# An antibody Fv against ribosomal protein uL24

An arginine in a loop of the target, large ribosomal subunit protein uL24, sat among acidic and aromatic side chains of the starting antibody's heavy chain. All structures and binding outcomes here were computed, not measured in a laboratory.

Target: MAAKIRRDDEVIVLTGKDKGKRGKVKNVLSSGKVIVEGINLVKKHQKPVPALNQPGGIVEKEAAIQVSNVAIFNAATGKADRVGFRFEDGKKVRFFKSNSETIK

Starting design: VH: EVQLVESGGGLVQPGGSLKLSCAASGFTFSIRSMNWVRQAPGKGLEWVARIDSWVYDYDTYYADSVKDRFTISRDDSKNTAYLQMNNLKTEDTAVYYCARESLENDYALAYWGQGTLVTVSS VL: QTVVTQEPSLTVSPGGTVTLTCGSSTGAVTDGNDPNWVQQKPGQAPRGLIGSTSYRLSGTPARFSGSLLGGKAALTLSGVQPEDEAEYYCLLLYSELLVFGGGTKLTVL

Binder residues carry H: (heavy chain) or L: (light chain), while target residues, such as that arginine, R82, have no prefix. Numbering is sequential along each chain.

## The heavy-chain loops and the light-chain rim

In round 1, predicted binding deteriorated sharply after H:D106Q. The CDR-H3 aspartate had lain against R82 and formed salt bridges with it and K4. With a neutral amide there, the complex could not be modelled reliably, suggesting that this basic patch needed the short, charged side chain.

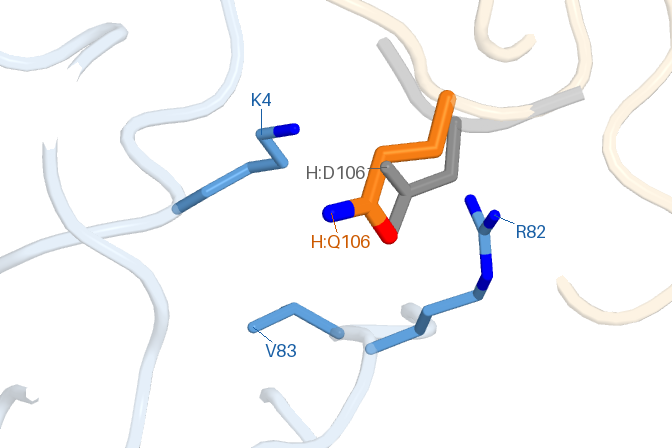
H:D106Q beside K4, R82 and V83, with the old side chain gray, the new one orange and target residues blue. Only one of the repeated predictions is pictured each time, with dashes for its possible hydrogen bonds; the text goes by what most predictions agree on, which may be fewer bonds.

Relative to the start, H:I31T+L:D31G made the predicted interaction stronger in round 2, and both substitutions were kept. In CDR-H1, threonine retained isoleucine's contact with L14 but not T15. In CDR-L1, glycine gave up most of aspartate's contact with F85, while the neighbouring L:G32 backbone gained a hydrogen bond to K97. This round alone could not apportion the credit.

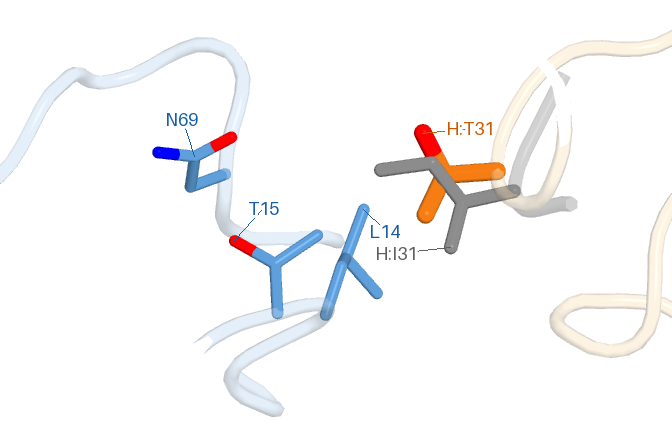
H:I31T with L14, T15 and N69.

With L:S52F in place, the round 3 binder was expected to bind worse. The CDR-L2 serine had only grazed F85 and K92. Phenylalanine rested against F85, but the H:L103 backbone lost a hydrogen bond to K4, perhaps because the ring shifted the binder.

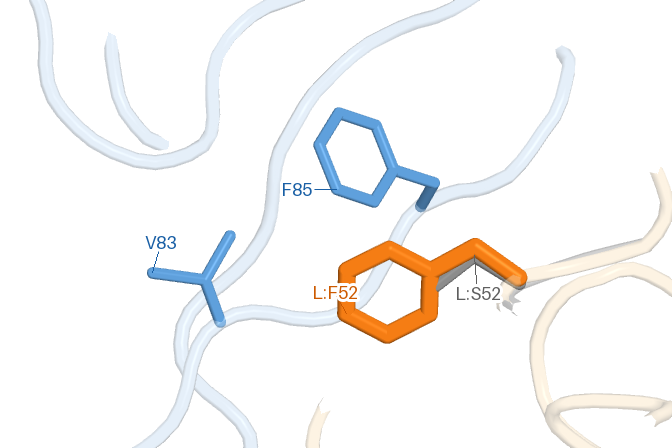
L:S52F with V83 and F85.

Modelled binding declined after H:E104L+L:E96Q in round 4. Neither glutamate, in CDR-H3 or CDR-L3, had engaged the target closely, and their replacements only brushed it. Hydrogen bonds to K4, V83 and K97 disappeared elsewhere, although other contacts formed. Removing negative charge near a basic surface may have been the cost.

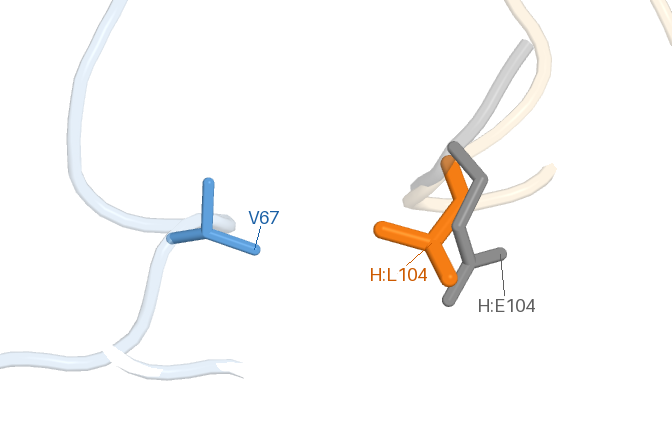
H:E104L with V67.

## Around L14 and R82

Compared with the best design so far, H:W54Q made the computed interaction far weaker in round 5. The CDR-H2 tryptophan had covered L14 and K19, and glutamine left no dependable binding arrangement. A small polar amide probably could not replace a broad ring against those aliphatic side chains.

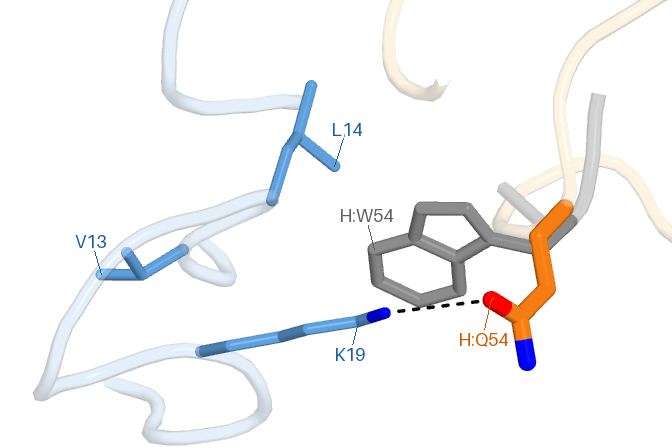
H:W54Q with V13, L14 and K19.

Carrying H:E101A, the round 6 binder was predicted to bind much worse. Alanine removed a CDR-H3 salt bridge to R82 and made no lasting contact itself, while H:D106 lost its bonds to K4 and V83. New CDR-H2 contacts apparently could not compensate for the disrupted charge network.

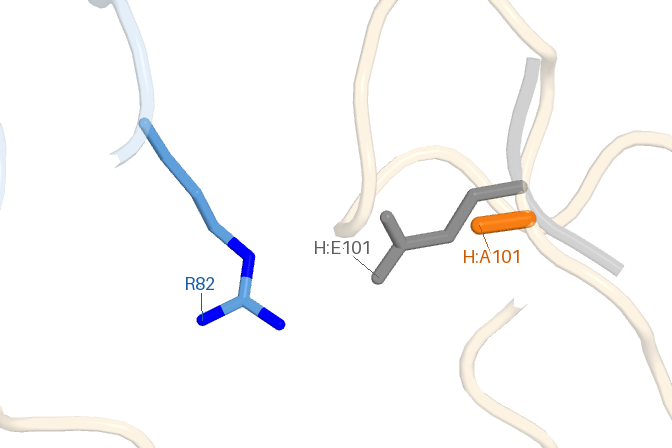
H:E101A with R82.

In round 7, predicted binding fell steeply after H:Y56R. The CDR-H2 tyrosine had lain along A80, D81 and R82, hydrogen bonding to the D81 backbone. The arginine variant could not be placed with confidence, plausibly because it both removed the ring and brought positive charge toward R82.

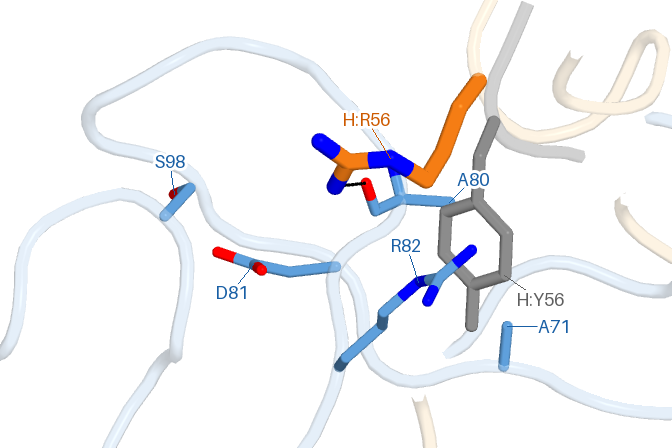
H:Y56R with A80, D81 and R82.

Against the best design so far, H:R50W+H:V55F greatly weakened the modelled interaction in round 8. Within CDR-H2, H:R50 had held a like charge near R82, and H:V55 had touched L14. Despite removing that possible repulsion, the pair gave no reliable complex. Either large ring, or both, may have crowded the site.

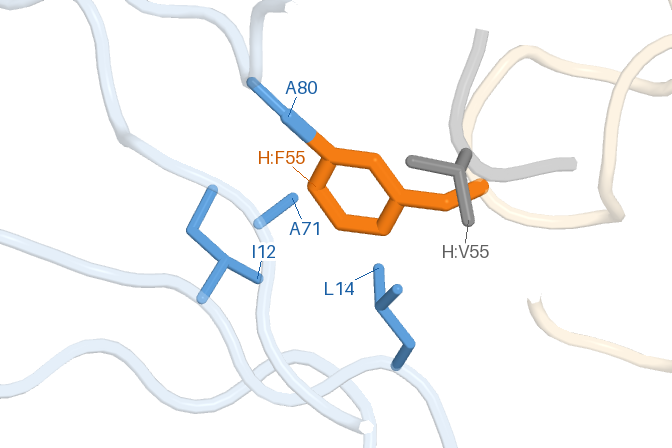
H:V55F with I12, L14, A71 and A80.

With H:D106L, the round 9 binder was expected to bind far worse. Aspartate had paired with K4 and R82 and accepted a hydrogen bond from the V83 backbone. Leucine, similarly branched but nonpolar, could do neither, and no trustworthy structure emerged.

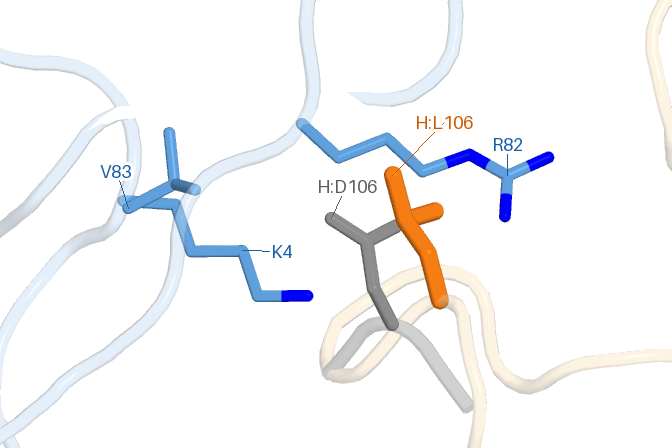
H:D106L with K4, R82 and V83.

## CDR-L1 and the R82 pocket

Computed binding deteriorated after L:G31D in round 10. Restoring aspartate recovered the packing against F85 but broke the L:G32 backbone bond to K97. This isolated one substitution from round 2 and supported a contribution from glycine, whose flexibility may have let the loop approach K97.

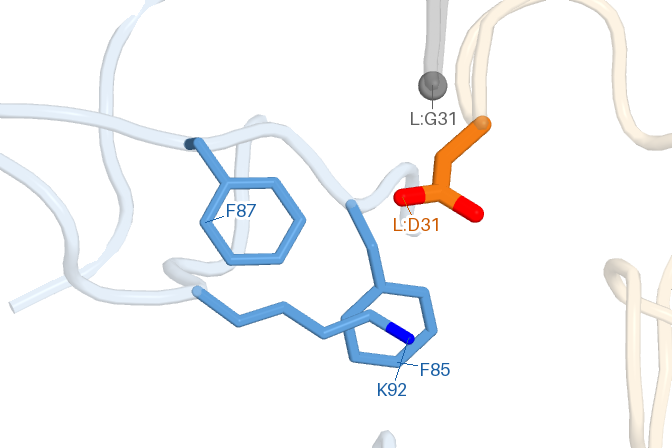
L:G31D with F85, F87 and K92.

Relative to the best design so far, H:S33D+H:D52E made the predicted interaction much weaker in round 11. The CDR-H1 serine had hydrogen bonded to R82, and the CDR-H2 aspartate had formed a salt bridge with it. The variant had no well-defined binding mode, suggesting that geometry here mattered more than extra negative charge.

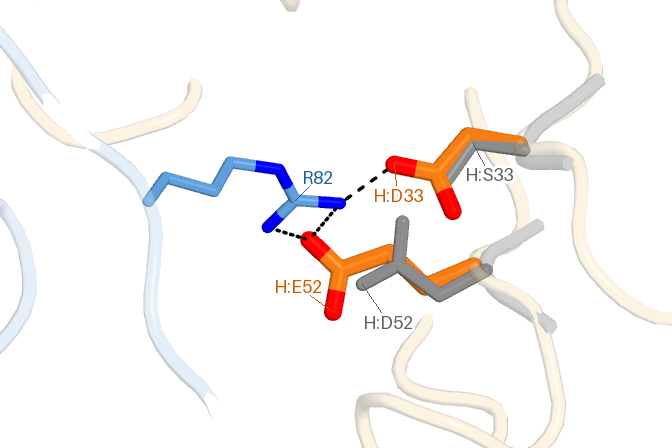
H:S33D+H:D52E with R82.

With L:G32E in place, the round 12 binder was predicted to bind far better, and it became the best design so far. Glycine had offered only its backbone bond to K97. Glutamate kept that bond, added a salt bridge to R86 and lay against F95, apparently putting both its charge and its length to use.

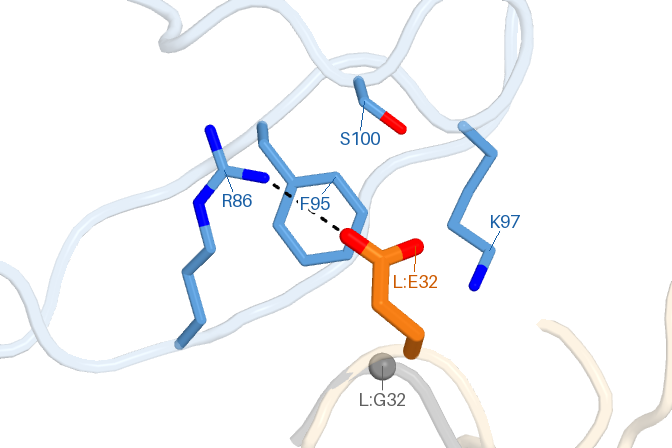
L:G32E with R86, F95 and K97.

## CDR-H3 and CDR-H2

Predicted binding remained comparable after H:N105F in round 13, and the substitution was not kept. Phenylalanine settled against F85, which the CDR-H3 asparagine had only skimmed, and L:Y55 traded M1 for K92. The contacts did not explain why this brought no benefit.

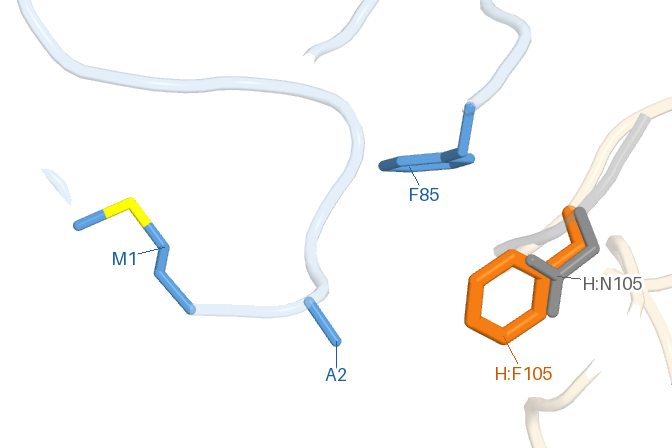
H:N105F with M1, A2 and F85.

Applied to the current best design in round 14, H:D106L again made the computed interaction far weaker. Without aspartate's bonds to K4, R82 and V83, the binder's position was uncertain. The added light-chain contacts evidently could not cover the loss.

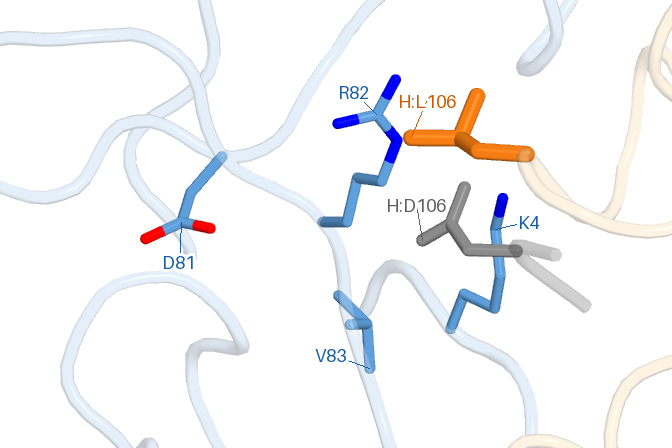
H:D106L with K4, D81, R82 and V83.

Bearing H:V55L, the round 15 binder was expected to bind much worse. Valine had contacted L14, whereas leucine also reached I12 and A80. However, neighbouring H:Y56 no longer rested on R82, so the extra bulk may have displaced a more valuable contact.

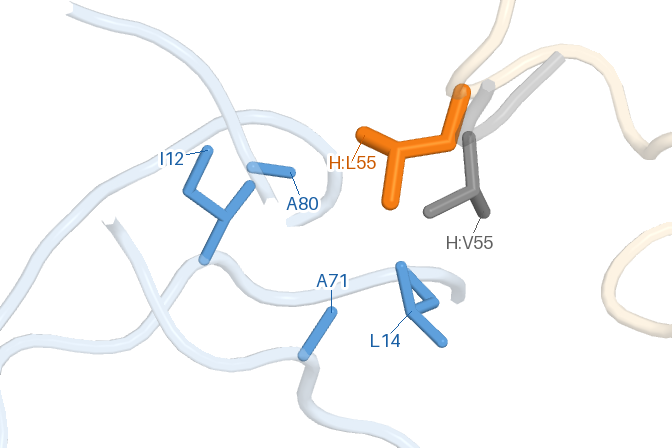
H:V55L with I12, L14 and A80.

## CDR-L2 and CDR-H3

In round 16, modelled binding improved after L:Y55D, which was carried forward. The CDR-L2 tyrosine had leaned on M1, while aspartate formed a salt bridge with K92. That pairing seemingly outweighed the accompanying loss of the salt bridge between H:D106 and R82.

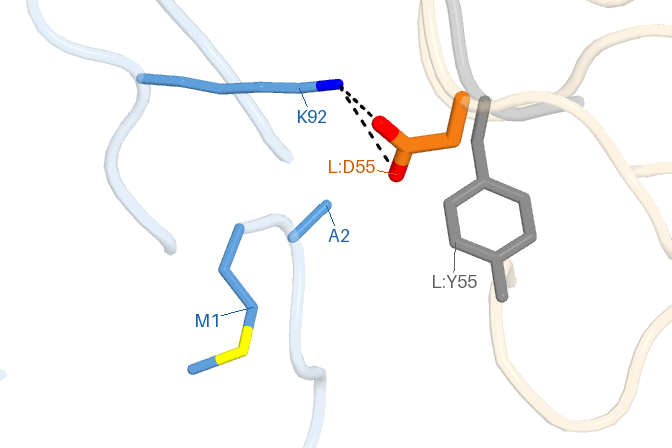
L:Y55D with M1, A2 and K92.

Relative to that design, H:D106Q made the predicted interaction far weaker in round 17. Glutamine still lay against R82 but lacked aspartate's K4 salt bridge and V83 hydrogen bond. H:Y107 also lost its hydrogen bond to R82, and L:E32 and L:D34 their bonds to K97, suggesting that aspartate helped position both chains.

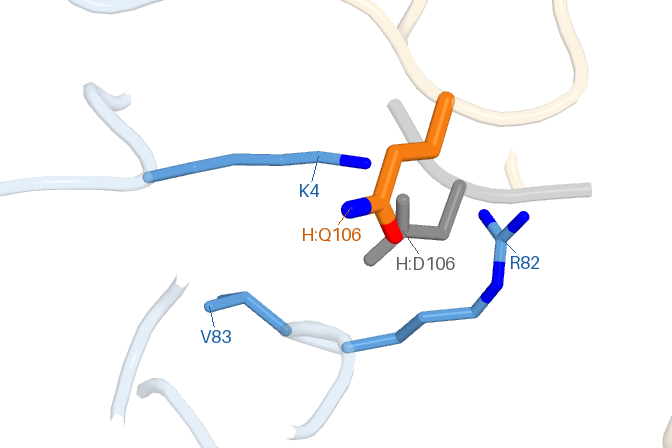
H:D106Q with K4, R82 and V83.

With L:S52M, the round 18 binder was expected to bind far worse. Methionine preserved serine's packing against F85, but the backbone hydrogen bond to K92 vanished, even as H:D106 regained its R82 salt bridge. As with phenylalanine, a larger side chain probably fitted poorly here.

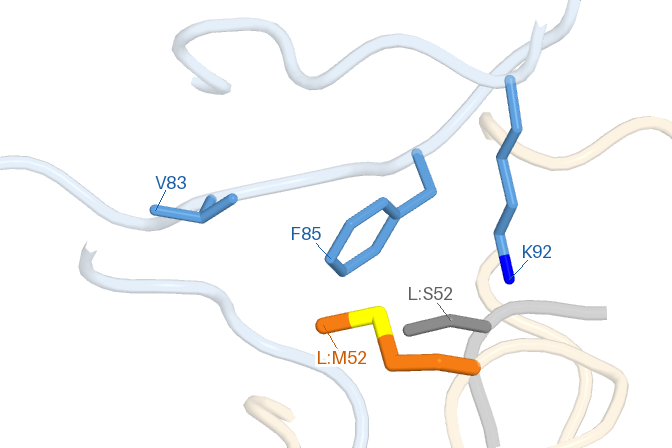
L:S52M with V83, F85 and K92.

## The whole interface

The best design overall came from round 16 and carried H:I31T+L:D31G+L:G32E+L:Y55D. It was predicted to bind far better than the start.

Its sequence: VH: EVQLVESGGGLVQPGGSLKLSCAASGFTFSTRSMNWVRQAPGKGLEWVARIDSWVYDYDTYYADSVKDRFTISRDDSKNTAYLQMNNLKTEDTAVYYCARESLENDYALAYWGQGTLVTVSS VL: QTVVTQEPSLTVSPGGTVTLTCGSSTGAVTGENDPNWVQQKPGQAPRGLIGSTSDRLSGTPARFSGSLLGGKAALTLSGVQPEDEAEYYCLLLYSELLVFGGGTKLTVL

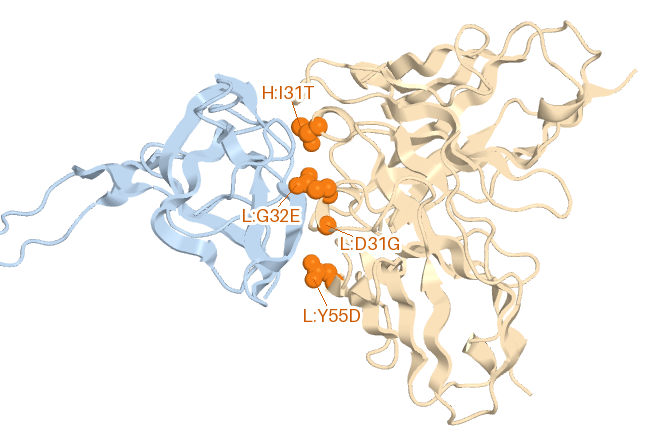
The final complex, with the target pale blue, the binder pale orange and side chains that differ from the start as orange spheres.

The predictions favored an acidic, closely fitted pocket around R82 and K4, with glutamate at H:101 and aspartate at H:106. They also supported keeping H:S33 and H:D52, though these were only changed together. Beside the pocket, they preferred aromatic rings at H:W54, against L14 and K19, and H:Y56, along A80 to R82, with compact H:V55 between them.

On the light chain, they favored glycine at L:31, a small serine at L:52, and acids within reach of basic target residues: glutamate at L:32 for R86 and aspartate at L:55 for K92. They disfavored neutralizing the binder's acids, trading its aromatic rings for polar or basic side chains, and adding bulk at H:55 or L:52, even where that bulk made new contacts.